Client: What is the starting design, and how does it sit against the target?
Target, an anti-sigma factor antagonist from Chloroflexota: MEMKTRLVDKVNIIDISGRLDANTVAPVAAWLEQMTTKPGCRVLVNLSETIFVDSTGLATLVQGMKRSQQHQGEIYLCGMRRSVYMTFELTRLDKAFTIFADEEHALKAFAK
Starting minibinder: MKETYSIFAFESLKEFFQLVIDKLGPLKIYGLVPEDIEKEFQKVTDEYLEEFMKAKSDEELKELKEKYKKKLNKLLDKVYEKLKQ

Structure prediction before any mutation:
Amino acid sequence: MEMKTRLVDKVNIIDISGRLDANTVAPVAAWLEQMTTKPGCRVLVNLSETIFVDSTGLATLVQGMKRSQQHQGEIYLCGMRRSVYMTFELTRLDKAFTIFADEEHALKAFAK
Amino acid sequence: MKETYSIFAFESLKEFFQLVIDKLGPLKIYGLVPEDIEKEFQKVTDEYLEEFMKAKSDEELKELKEKYKKKLNKLLDKVYEKLKQ
Repeated sequence: MEMKTRLVDKVNIIDISGRLDANTVAPVAAWLEQMTTKPGCRVLVNLSETIFVDSTGLATLVQGMKRSQQHQGEIYLCGMRRSVYMTFELTRLDKAFTIFADEEHALKAFAK
Repeated sequence: MKETYSIFAFESLKEFFQLVIDKLGPLKIYGLVPEDIEKEFQKVTDEYLEEFMKAKSDEELKELKEKYKKKLNKLLDKVYEKLKQ
């Protein structure tokens, strides 16, 4: 797993490459905790290079979403491959998260 | 930040999603879940997530976890019972 973090137009972006699972999640969870405790946070999780997410990865993202809402912020997801999106469908998280086809659409949504 | 972000909250989510992925997922992939039970599963999962987002304490999270694990296992039992027929 590889992660890259960026700041674009006040949106904190994390790019996750490879697997987001119990063995790889720790640095992602730490970054999300840091970002989502900021009042009015704008966080984008770019999953375009993510090939697998397990229950631990899902739990980490949901905790980030809950934390962002508690601080009047937002977390969006983008770029999911079909295999990753199916995991969200199984758990109904495709209905709970705000999900965009790609980063460009997500950034436009934050700008409004 | 207080106990809302506790390790117990994380474990509750992980256990619920793992149960869905490991137990329900294969049954859905093989087309073994009747449509009426699938609708019940969707309702149970949506309610769990809604209540999880609202929960403020570890006690609420403990009650929530046990409540929705029981509901999910009951739905799985219904699927297995129909498979025996």

Consultant: Every structure and outcome here is a computer prediction, not a measurement. The binder's first helix lays F10, L13, F17, V20 and I21 across a largely helical target surface spanning S55 to Q63 and L90 to L93. From its second helix, D46 forms a salt bridge with target R92, L49 meets target L93, and F52 and M53 lie against target K66. Each step mutates the working design, the best binder so far.

Client: Would Y5F with F10D make the binder better?

Consultant: Probably not; it looks worse. F10 covers target T56, A59 and Q63, whereas the short, charged aspartate only grazes the last two. Position 5 also loses its faint contacts, so either mutation may contribute.

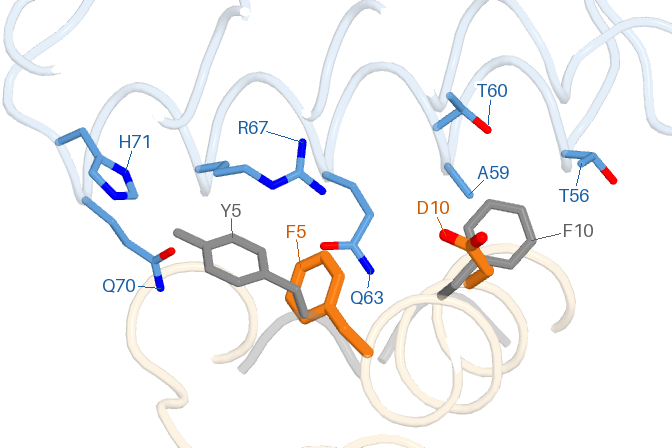
F10D and Y5F near target T56, A59 and Q63, with old side chains gray, new ones orange and target residues blue. Throughout, dashed lines are the polar contacts of just the one model drawn; the text counts only contacts that most of the models share.

Client: Predict the effect of V20I with F52M on complex formation.

Consultant: It is predicted to be disfavoured. I20 keeps valine's contacts with target L90 and T91, but M52 loses the ring's packing against target V62 and K66, which seems the likelier cost.

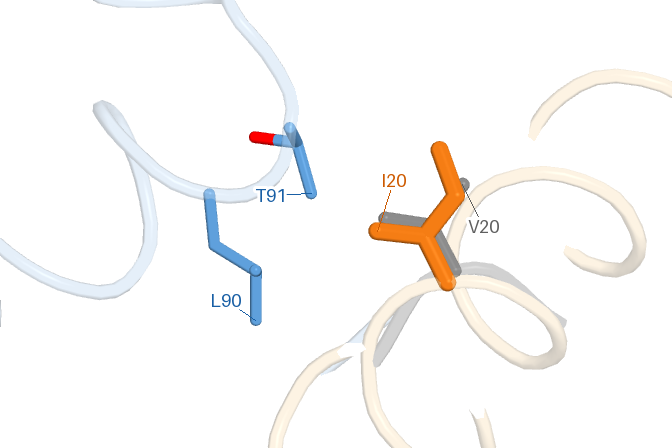
V20I beside target L90 and T91.

Client: Is L13F with K14Y likely to harm binding?

Consultant: Yes, likely very harmful. L13 originally rests against target A59 and V62, with K14 skimming the surface nearby. The variant cannot be placed reliably, so crowding by the larger rings is only a guess.

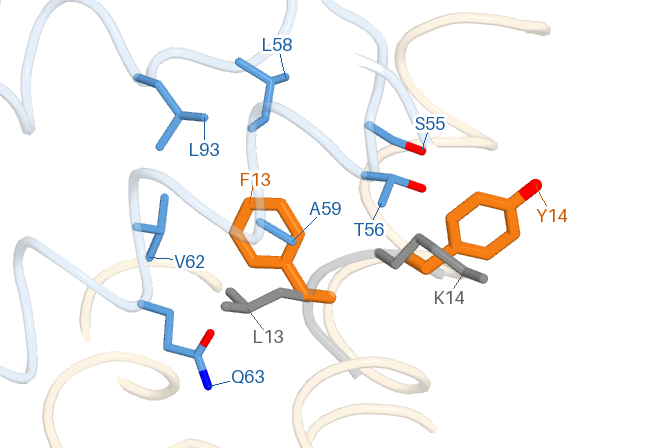
L13F and K14Y near target S55, T56, A59 and V62.

Client: Is the F10A, M53Y variant going to bind worse?

Consultant: Yes, far worse in the prediction. Alanine removes the ring covering target A59, and tyrosine replaces a flexible methionine against target M65 and K66. No dependable arrangement emerges to show which matters more.

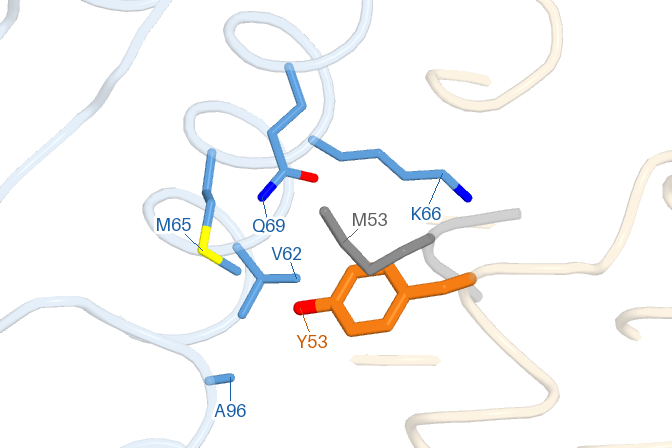
M53Y near target M65, K66 and Q69.

Client: Would M1Q with Q42N improve the binder?

Consultant: Probably not; it looks unchanged. Position 1 makes no lasting contact either way, and the shorter amide at 42 still reaches target R92.

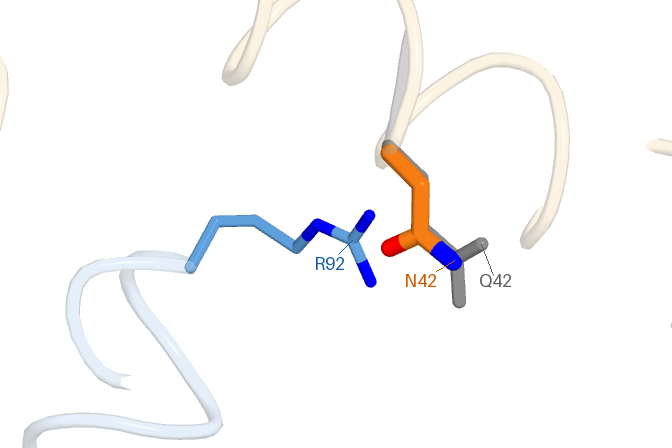
Q42N beside target R92.

Client: What do you predict for F10T with F17T?

Consultant: Complex formation is predicted to be strongly disfavoured, with no trustworthy binding geometry. F17 normally nestles among target S55, L58, A59, V62, T91 and L93. Threonine is probably too small for that mostly nonpolar hollow, though F10's ring goes too.

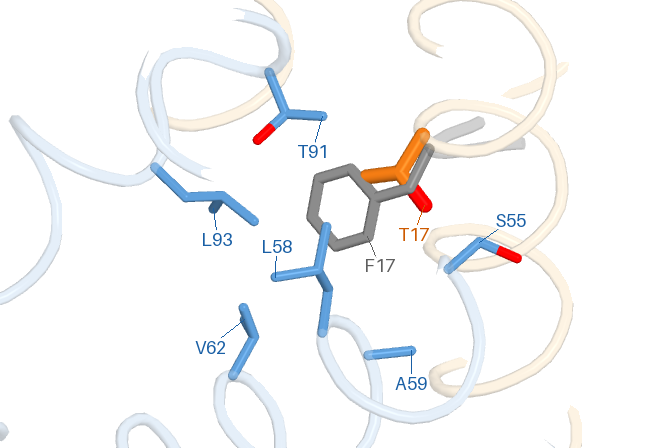
F17T among target L58, V62, T91 and L93.

Client: Is V20I with T45W likely to be harmful?

Consultant: No, likely neutral. W45 keeps threonine's contact with target R92 and adds a hydrogen bond to the target's T91 backbone. Meanwhile binder positions 20 and 28 let go of target L90, so gains and losses may cancel.

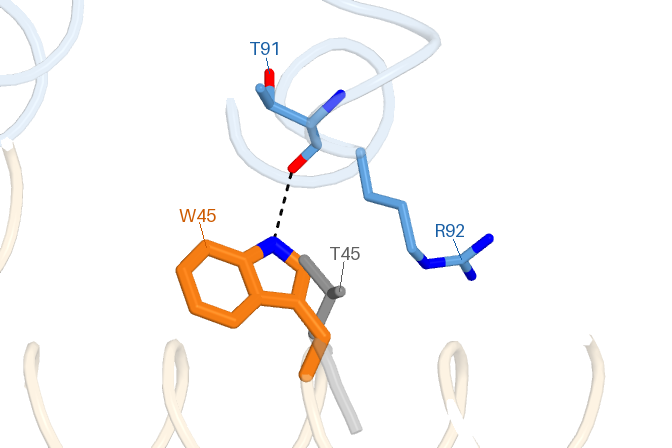
T45W beside target T91 and R92.

Client: Will the A9L, F10I variant bind worse?

Consultant: Yes, it is predicted to. L9 presses against target Q63, which alanine only brushes, but I10 gives up the ring's packing with target T56 and A59. The starting design remains the working design.

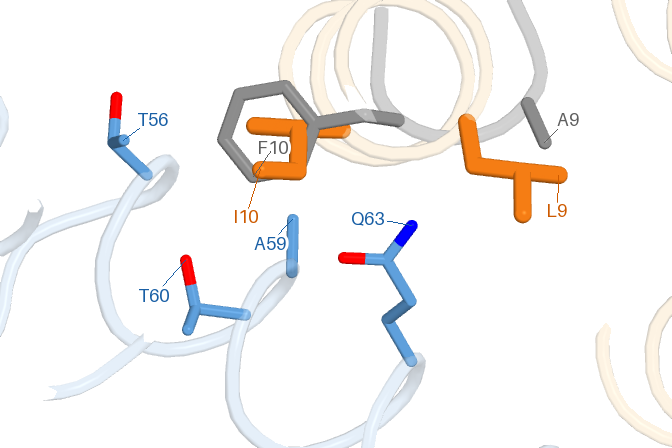
F10I and A9L near target T56, A59 and Q63.

Client: Would F10N with F17W make it better?

Consultant: Probably not; it looks much worse. N10 hardly reaches target A59 and Q63. W17 keeps phenylalanine's neighbours except target S55, while binder K28 and T45 lose target L90 and R92. The bigger ring may shift the binder, but neither mutation is isolated.

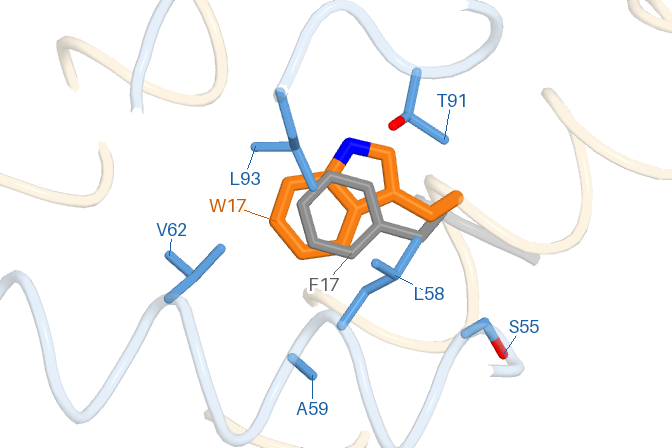
F17W among target S55, L58, V62 and L93.

Client: Predict how M1N with F52Q affects complex formation.

Consultant: The complex is predicted to be less favoured. Position 1 stays uninvolved, while Q52 loses target V62 and only skims K66. Backbone hydrogen bonds from binder positions 52 and 55 to target K66 disappear. As with methionine, the ring seems to be missed.

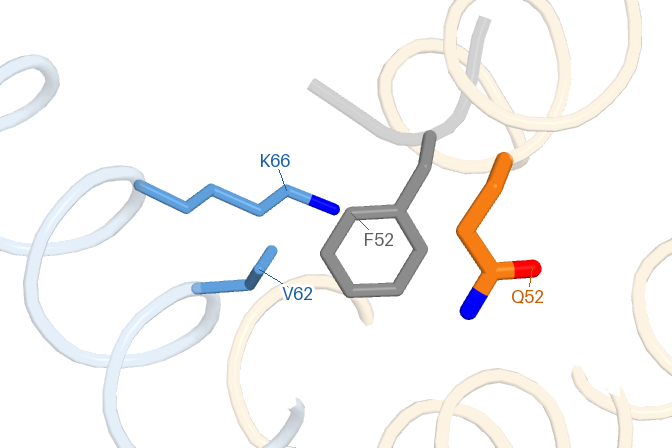
F52Q near target V62 and K66.

Client: Is F10Q likely to harm binding?

Consultant: No, likely beneficial. Glutamine keeps the ring's contact with target A59 and adds hydrogen bonds to the target's T56 backbone, T60 and Q63. Its amide apparently suits this polar rim, with a reach that aspartate and asparagine lack. The working design now carries Q10.

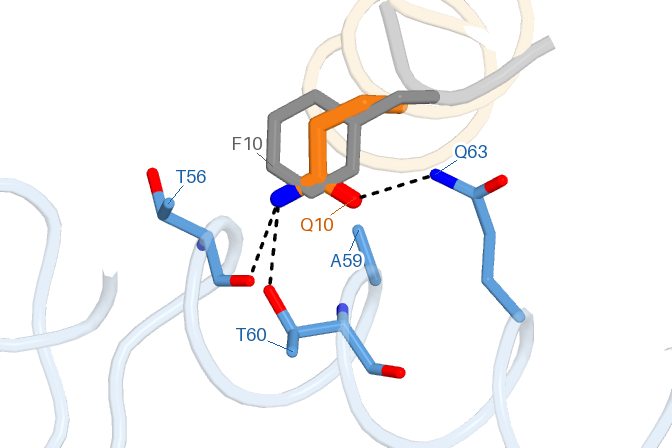
F10Q among target T56, A59, T60 and Q63.

Client: Is the S6N, V20L variant going to bind worse?

Consultant: No, it is predicted to bind better, and both mutations are carried forward. Position 6 keeps its backbone hydrogen bond to target Q63, position 20 stays against target T91, and binder I21 gains target T87. These similar contacts don't reveal which mutation helps.

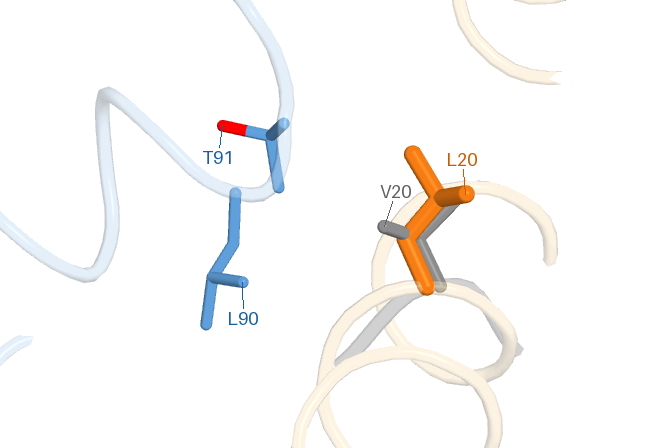
V20L beside target L90 and T91.

Client: Would Q10A improve the working design?

Consultant: Probably not; it looks worse. A methyl group cannot make glutamine's hydrogen bonds and only brushes target A59 and Q63, while binder K14 loses target T56. This suggests glutamine contributes more than relief from a bulky ring.

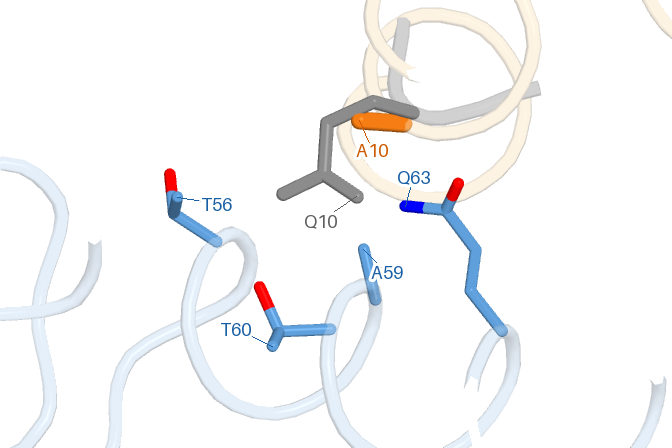
Q10A near target T56, A59, T60 and Q63.

Client: What is the predicted outcome of N73Q?

Consultant: It is predicted to leave complex formation about the same. Neither amide, on the binder's third helix, engages the target.

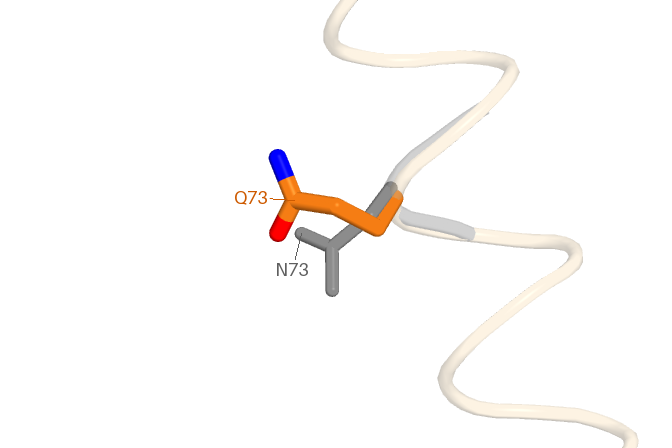
N73Q, with no target residue close enough to draw.

Client: Is M1Q alone likely to be harmful?

Consultant: No, likely neutral. The binder's first residue has no persistent target contact as methionine or glutamine, and the working design keeps M1.

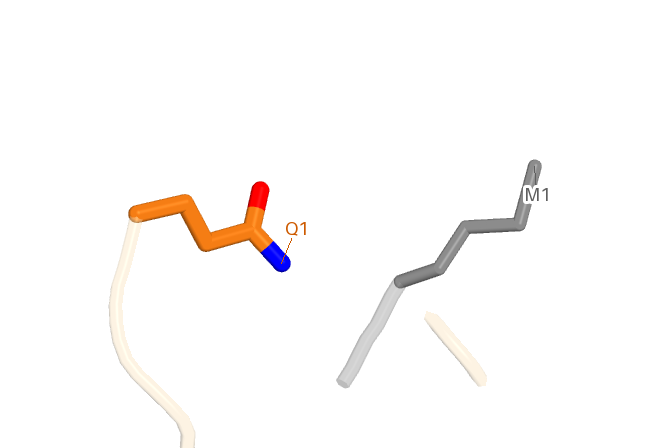
M1Q, with the old binder laid onto the new pose and no target residue nearby.

Client: Will the N6S, Q10I variant bind worse?

Consultant: Yes, worse in the prediction. I10 lies against target A59 and Q63, but its hydrocarbon side chain cannot hydrogen-bond. S6 loses the backbone hydrogen bond to target Q63, and binder A9 and K14 lose contacts too. Both mutations may share the cost.

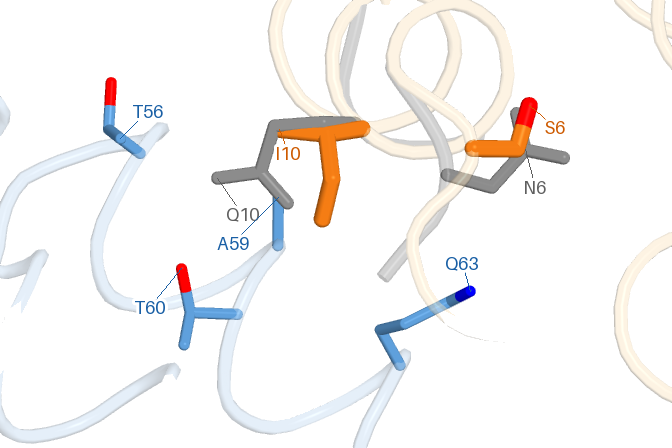
Q10I and N6S near target T56, T60 and Q63.

Client: Which design comes out best?

Consultant: The one carrying S6N, F10Q and V20L, predicted to bind better than the start, with a confidently modelled interface.
Final minibinder: MKETYNIFAQESLKEFFQLLIDKLGPLKIYGLVPEDIEKEFQKVTDEYLEEFMKAKSDEELKELKEKYKKKLNKLLDKVYEKLKQ

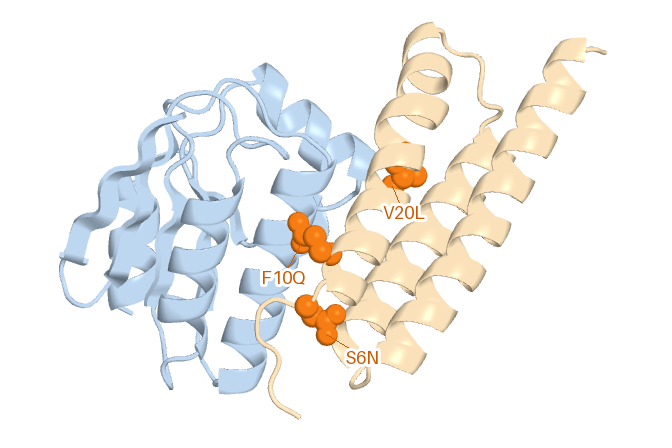
The whole final complex, with the target pale blue, the binder pale orange and the changed side chains as orange spheres.

Client: So what does this target want from a binder?

Consultant: The predictions favour a nonpolar centre with polar partners at its edges. Binder L13 and F17 supply the centre around target A59 and V62, with aliphatic L20 and I21 against target T91 and L49 against target L93. F52 and M53 cover the area around target K66, and acidic D46 pairs with target R92.

The clearest preference is glutamine at binder position 10, long and polar enough to hydrogen-bond with target T56, T60 and Q63. N6 and L20 are favoured as a pair. Binder positions 1, 42, 45 and 73 tolerate the mutations tried, without evident gain.

The predictions argue against short or purely nonpolar replacements for Q10. They also discourage resizing F17, removing the ring at 52, and putting aromatics at 13, 14 or 53, though those warnings all come from paired mutations.